Molecular recognition of a HicB-like antitoxin by a nanobody

The site on this bacterial HicB-like antitoxin domain poses a mixed chemical problem. A helix presents nonpolar side chains among charged groups and histidines, beside a strand with exposed backbone. A binder must cover the nonpolar surface without leaving polar groups stranded. All structures and binding outcomes described here are computed, and none comes from an assay.

Target sequence: MVDTAAARSALECGSEAAAAAALANGMRYVVIIEKGASSFGAYVPDLPGCAAVGETREEALRLIRKAVDLHVSSMREHGDPLPEPTSSTEYVQV

Starting nanobody: QVQLVESGGGLVQVGGSLRLSCVVSGSVSSILLMGWYRQAPGKRREMVADILSNGKTYYAGSVKGRFTISRDNAKKTSYLQMNNVKPEDTGVYYCRLIASDDYWGQGTQVTVSS

Folding the sequences together gives this model.
Amino acid sequence: MVDTAAARSALECGSEAAAAAALANGMRYVVIIEKGASSFGAYVPDLPGCAAVGETREEALRLIRKAVDLHVSSMREHGDPLPEPTSSTEYVQV
Amino acid sequence: QVQLVESGGGLVQVGGSLRLSCVVSGSVSSILLMGWYRQAPGKRREMVADILSNGKTYYAGSVKGRFTISRDNAKKTSYLQMNNVKPEDTGVYYCRLIASDDYWGQGTQVTVSS
């Protein structure tokens, strides 16, 4: 309970990548969103090959959520073990 | 404007082989999944094979070991290699594409004759 609430607070306070993957069946995967010159890329460090590109940040986020759902549901349906989420994000004052 | 064009369907003898192709034309977002489904007369459309963006593949139990899905990202094409076909494989085969939206092809008939 407390961990779930803390994760949602972190989403709103700045680690948008981590929050985008939150709450997938009680497991949380970090999502990284990278702003490019004309597009946004998104990927999931703990799900290799799970990536998407959008013209806007909102599109990239929507696509990566869809991609994670497809990967996870396919693994569950076919009895593949879900990778343990081992990535986290931190900020360092400079 | 996105079109999925299946090809390679037709008549094949029991135990034979057939290769289906699906070419994606038009402008499409990141392709998250390409797949093949089939529908026999009087039955529901069923999943046959999926290939995800990371190359991972999944198969229906009834085709595992006989069918192989692959994709060529440069050509935006998926392939279904059907080996050792059975009468139960008869049906209309549909290409599926999941991107920002979900797309289906028009279907190609596969008929397995004894």
């Amino acid at each position: 309970m407390v961990d779930t609430a803390a994760a949602r607070s972190a989403l709103e306070c700045g680690s948008e990548a981590a929050a985008a993957a939150a709450l997938a069946n009680g497991m949380r995967y970090v999502v990284i969103i990278e702003k490019g010159a004309s597009s946004f890329g998104a990927y999931v460090p703990d799900l290799p090959g799970c990536a998407a590109v959008g013209e806007t940040r909102e599109e990239a986020l929507r696509l990566i959520r869809k991609a994670v759902d497809l990967h996870v549901s396919s693994m569950r349906e076919h009895g593949d073990p879900l990778p343990e989420p081992t990535s986290s994000t931190e900020y360092v004052q400079v | 404007q996105v079109q999925l064009v299946e090809s390679g369907g037709g008549l094949v003898q029991v135990g034979g082989s057939l290769r289906l192709s699906c070419v994606v034309s038009g402008s499409v977002s990141s392709i998250l999944l390409m797949g093949w489904y089939r529908q026999a007369p009087g039955k529901r459309r069923e999943m046959v094979a999926d290939i995800l963006s990371n190359g991972k593949t999944y198969y229906a139990g009834s085709v595992k070991g006989r069918f192989t899905i692959s994709r060529d990202n440069a050509k935006k094409t998926s392939y279904l290699q059907m080996n050792n076909v059975k009468p139960e494989d008869t049906g209309v085969y549909y290409c599926r594409l999941i991107a920002s939206d979900d797309y289906w092809g028009q279907g190609t008939q596969v008929t397995v004759s004894s």

Numbering runs sequentially along each chain, not by an antibody scheme. Each step makes substitutions in the parent, the best binder so far.

Step 1. S100D alters CDR3, where the serine's backbone hydrogen-bonds to target K66. Predicted binding after S100D is about the same, and the parent stays. The aspartate only grazes target L63 and K66, so its charge apparently finds no partner in this model.

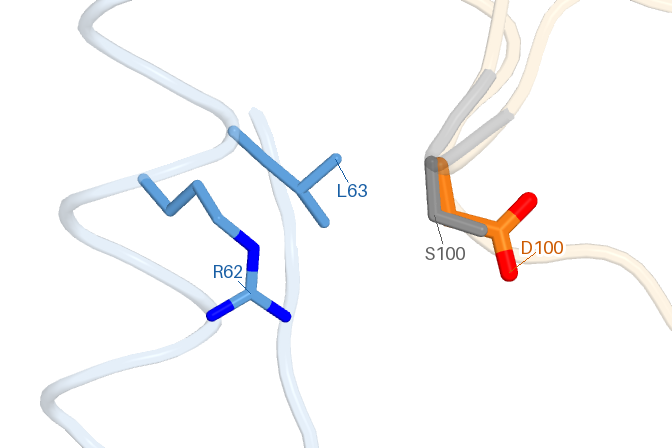
S100D near target R62 and L63, with the old side chain gray, the new one orange and target residues blue. Each close-up shows one of several predicted models, with close polar atoms joined by dashes; the text counts only contacts that most of the models share.

Step 2. S53V replaces a CDR2 serine that hydrogen-bonds to the backbone of target G49. When introduced into this binder, S53V greatly improves predicted binding, and the variant becomes the parent. The valine lies lightly against target G49, C50, A51 and H71, while binder N54 gains a hydrogen bond to H71. A nonpolar group may be easier to bury here than a hydroxyl, though such sparse contacts hardly explain so large a gain.

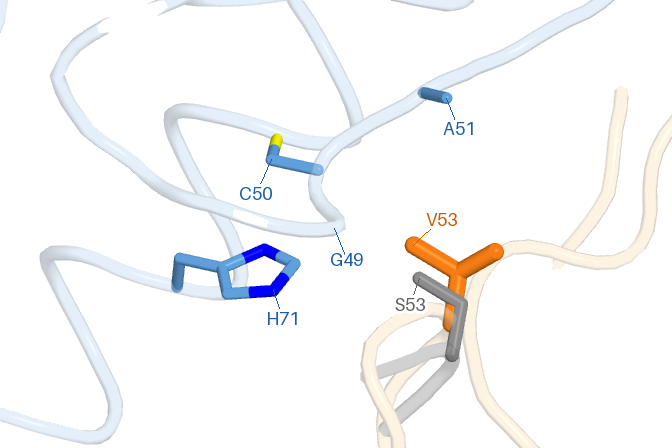
S53V with target G49, C50, A51 and H71.

Step 3. S30F and L52F come together. In CDR1, S30 touches target A52 and V53 and hydrogen-bonds to the latter's backbone; in CDR2, L52 rests on target H71. The pair gives a better predicted binder, and both are carried forward. F30 keeps the strand contacts without the hydrogen bond, and F52 spans target L70, H71 and S74, although binder N54 loses hold of H71. Broader nonpolar coverage probably pays for these losses, but neither ring can be credited alone.

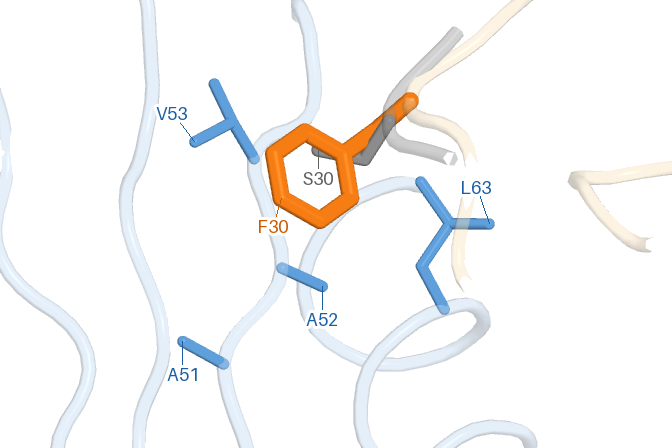
S30F with target A51, A52, V53 and L63.

Step 4. F52L shrinks the residue covering target L70, H71 and S74, while Y59R replaces a CDR2 tyrosine that skims target H78. If the binder undergoes both, its complex is expected to form less readily, so the parent stays. L52 reaches only H71, and R59 remains marginal. Lost helix coverage is the likelier cause, though the arginine may contribute.

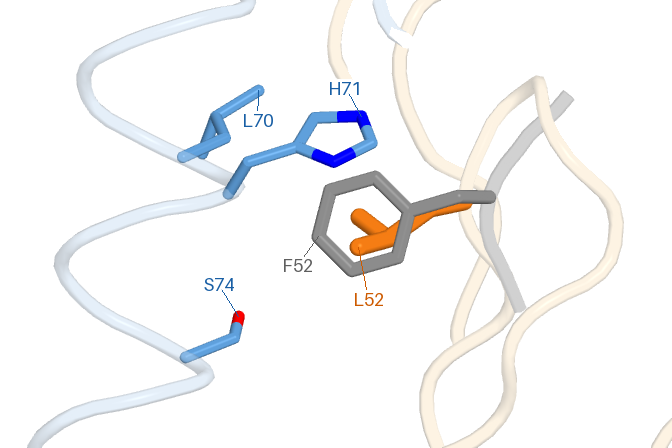
F52L with target L70, H71 and S74.

Step 5. F52V alone replaces the same ring over target L70, H71 and S74. Modelled binding after F52V is weaker, and the parent is retained. The nanobody adopts a different pose, with V52 against target Y43. A short, branched side chain seems unable to hold the helix as phenylalanine does.

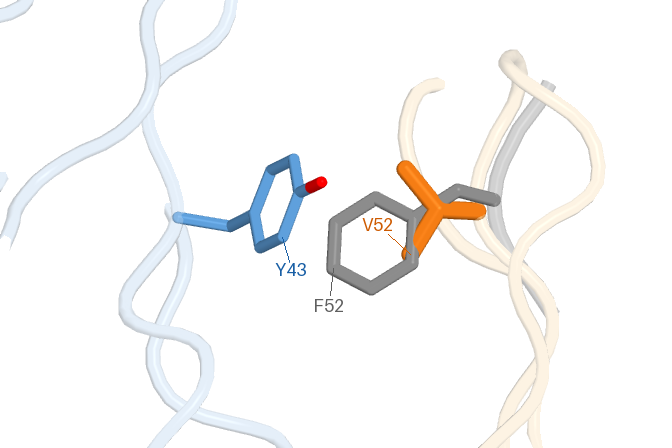
F52V near target Y43, with the old binder laid onto the new pose.

Step 6. F30L changes the ring on target A52 and V53. Y58R changes a CDR2 tyrosine that lies against target S74 and H78 and hydrogen-bonds to D80. Together they severely impair predicted binding and are discarded. No reliable pose emerges, so new contacts are unknown. Arginine could in principle pair with D80, but the loss of either aromatic face may matter more.

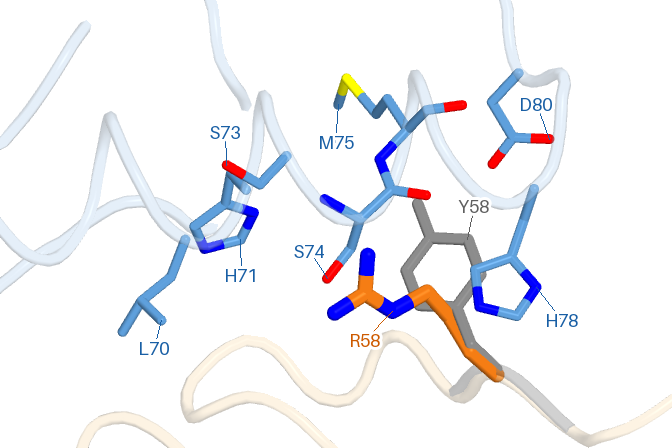
Y58R laid onto the parent's pose, near target H71, S74, H78 and D80.

Step 7. N54A trims a CDR2 residue touching target G49, and S100D again replaces the serine whose backbone bonds to target K66. The result is a better predicted binder, which becomes the parent. A54 still touches G49. D100 keeps the backbone bond, contacts target L63 and forms a salt bridge with R62, despite the like charge of nearby E59. The bridge may help, but S100D was neutral in step 1, so the gain could depend on the changed parent or come from N54A.

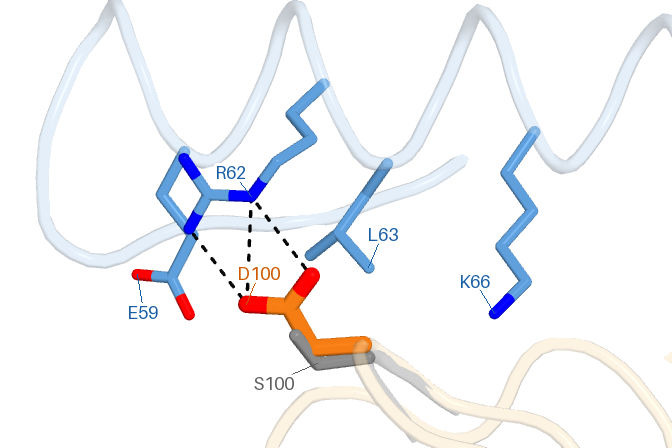
S100D with target E59, R62, L63 and K66.

Step 8. L32F enlarges a CDR1 leucine nestled among target L63, K66, A67 and L70, while F52Y adds a hydroxyl to the ring on target L70, H71 and S74. With both, the complex is predicted to form far less readily, and the parent stays. The model settles on no dependable arrangement. Crowding at binder position 32 or a buried hydroxyl at 52 could be responsible.

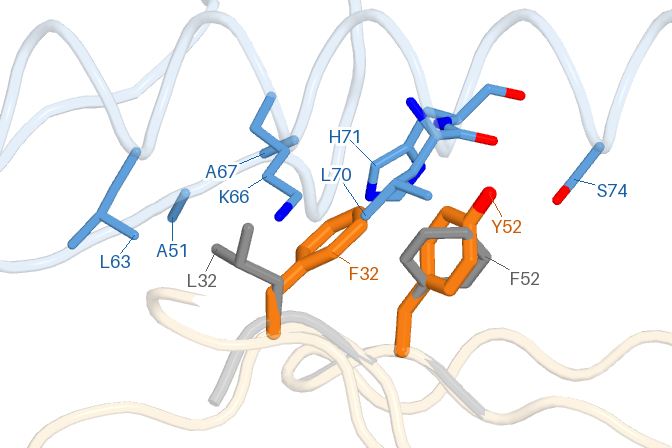
L32F and F52Y laid onto the parent's pose, near target L63, K66, A67, L70, H71 and S74.

Step 9. S29M lengthens a CDR1 serine at the fringe of target E59 and L63. Y58L replaces the tyrosine that contacts target S74, H78 and D80. Computed binding after these substitutions is much weaker, and neither is kept. The pose is uncertain. Leucine cannot supply the tyrosine's hydrogen bond to D80, a plausible cause, although methionine may also fit poorly.

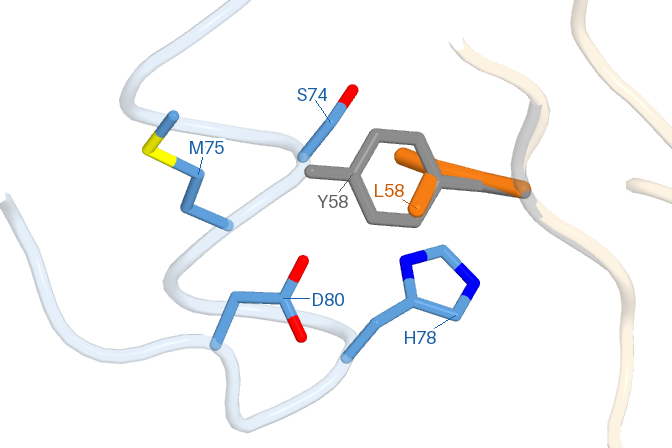
Y58L laid onto the parent's pose, near target S74, M75, H78 and D80.

Step 10. F52D puts a charge in place of the ring on target L70, H71 and S74, and D100G removes the carboxylate paired with target R62. In this binder, they sharply impair predicted binding, leaving the parent unchanged. No trustworthy complex is obtained. Burying aspartate against leucine is probably costly, and glycine may loosen CDR3 as well as forfeiting the salt bridge.

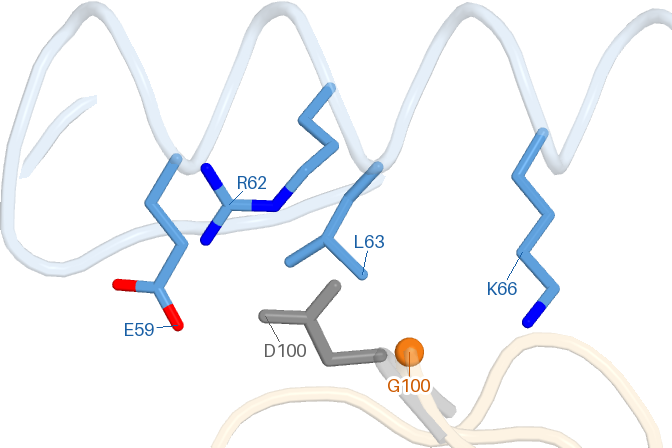
D100G laid onto the parent's pose, near target E59, R62, L63 and K66.

Step 11. L32P replaces the leucine among target L63, K66, A67 and L70, and Y58Q replaces the tyrosine at target S74, H78 and D80. The pair makes a far worse predicted binder and is dropped. Its placement cannot be resolved. Proline may distort CDR1, while glutamine can hydrogen-bond but lacks the broad face of a ring.

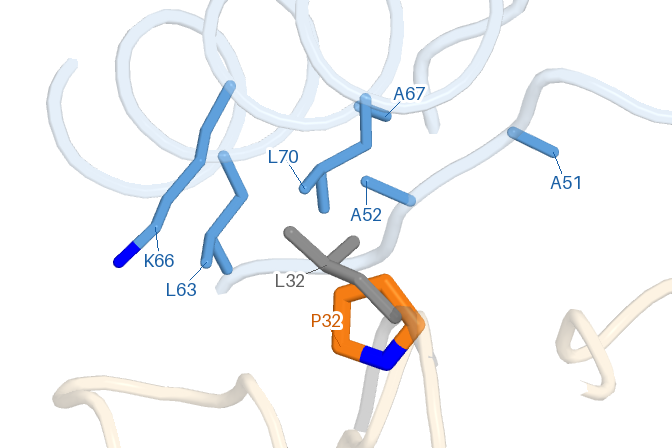
L32P laid onto the parent's pose, near target L63, K66, A67 and L70.

Step 12. Y59S shortens a residue whose backbone, in this parent, hydrogen-bonds to target H78. If the binder undergoes Y59S, its complex is expected to form about as readily, and the parent stays. S59 makes only glancing contact with H78. Neither this ring nor its backbone bond appears to contribute much.

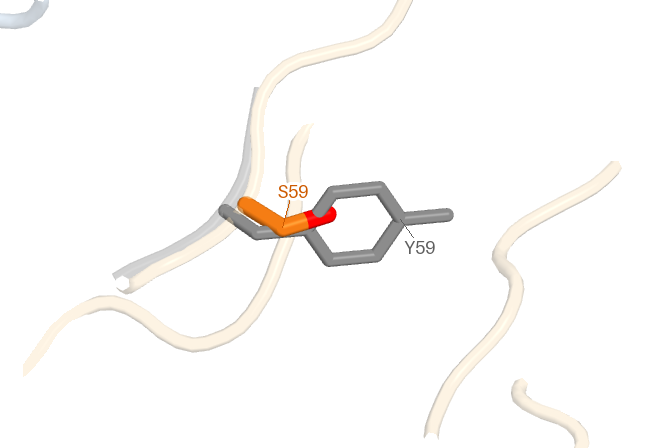
Y59S, with no target residue close enough to be drawn.

Step 13. F30G strips the ring from target A52 and V53, and D100S removes the salt bridge to target R62. Predicted binding after both is far weaker, so the parent is retained. G30 merely brushes target V53 and L63, binder L32 picks up target A52, and S100 hydrogen-bonds to target E59. These contacts seem poor compensation for the lost ring and charge pair.

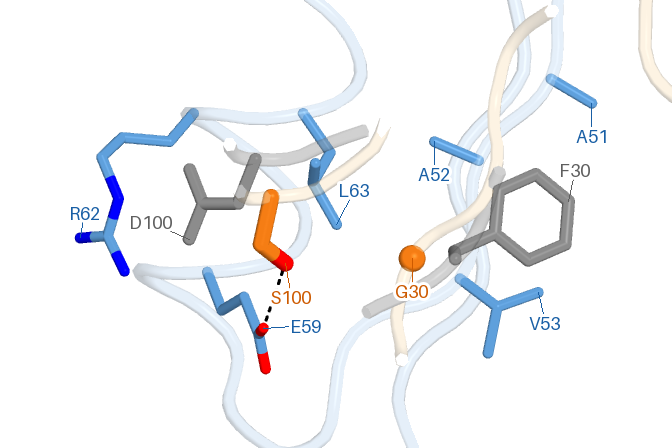
D100S and F30G with target A52, V53, E59, R62 and L63.

Step 14. F30G again removes the ring on target A52 and V53, now with D100F replacing the partner of target R62. When introduced together, they impair modelled binding and are not kept. G30 and L32 behave as in step 13. F100 lies across target E59, R62 and L63 and keeps the backbone bond to K66, which may explain the milder loss. Elsewhere, binder K56 and Y58 lose their polar bonds to target D80.

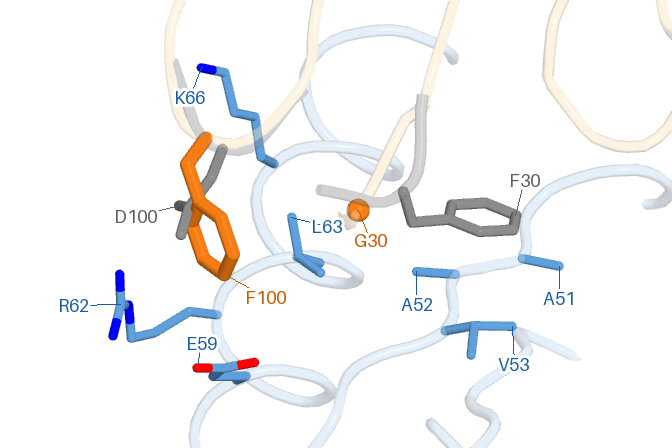
D100F and F30G with target A52, V53, E59, R62, L63 and K66.

Step 15. F30Y adds a hydroxyl to the ring on target A52 and V53, while D100H replaces the aspartate bridging to target R62. The outcome is a much worse predicted binder, and the parent stays. Y30 shifts to target V53, G54 and E55, and H100 hydrogen-bonds to target E59. Despite some new contacts, binder L32 loses target L70, F52 loses target S74, and K56 loses its bridge to target D80. The whole interface appears to slip.

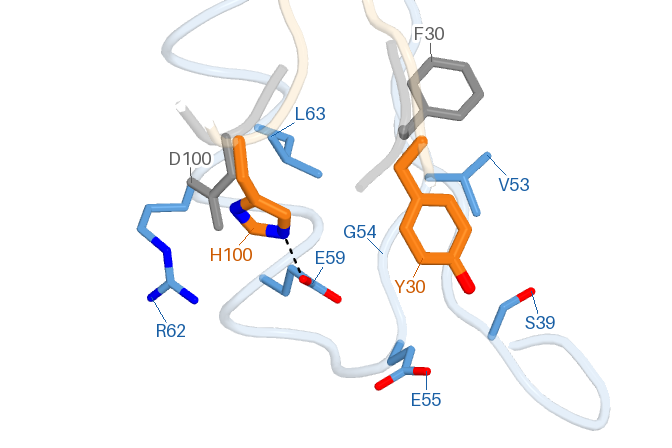
F30Y and D100H with target V53, G54, E55, E59, R62 and L63.

Step 16. S29K alters the serine bordering target E59 and L63, and D102M removes a CDR3 salt bridge to target K66. With both, the complex is predicted to form much less readily, and they are discarded. No pose is credible. The lost charge pair is a likely cause, but step 9 also lengthened binder residue 29 and fared as poorly.

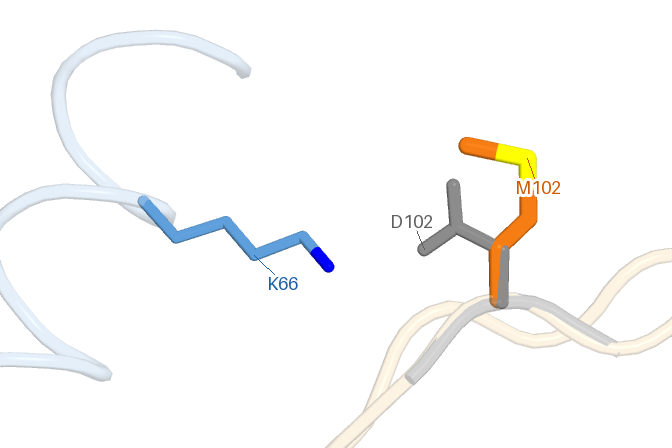
D102M laid onto the parent's pose, near target K66.

The best design is the parent made in step 7, carrying S30F, L52F, S53V, N54A and S100D. It has a confidently modelled interface and is predicted to bind far better than the starting nanobody.

Final sequence: QVQLVESGGGLVQVGGSLRLSCVVSGSVSFILLMGWYRQAPGKRREMVADIFVAGKTYYAGSVKGRFTISRDNAKKTSYLQMNNVKPEDTGVYYCRLIADDDYWGQGTQVTVSS

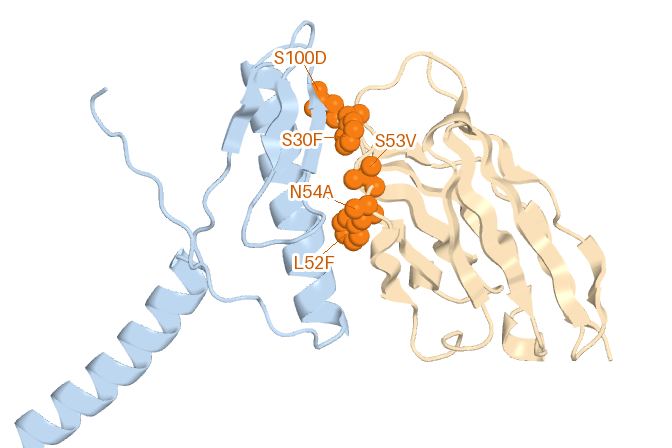
The final complex, with the target pale blue, the binder pale orange and side chains that differ from the start as orange spheres.

For this target, the predictions favor nonpolar coverage flanked by charge pairs. On the binder, that means phenylalanine at 52 over target L70, H71 and S74, phenylalanine at 30 against the strand, and leucine at 32 on the helix, supported by L33 and I98. Valine at 53 gives the clearest single gain, and alanine is accommodated at 54. Binder Y58 and K56 engage target D80, while binder D100 and D102 pair with target R62 and K66. Binder position 59 tolerates serine.

The predictions disfavor shrinking residue 52. They also caution against losing the ring at 30 or 58, adding a hydroxyl at 30 or 52, replacing L32, lengthening S29 or removing the CDR3 carboxylates, although those substitutions were tested only in pairs and their separate costs remain uncertain.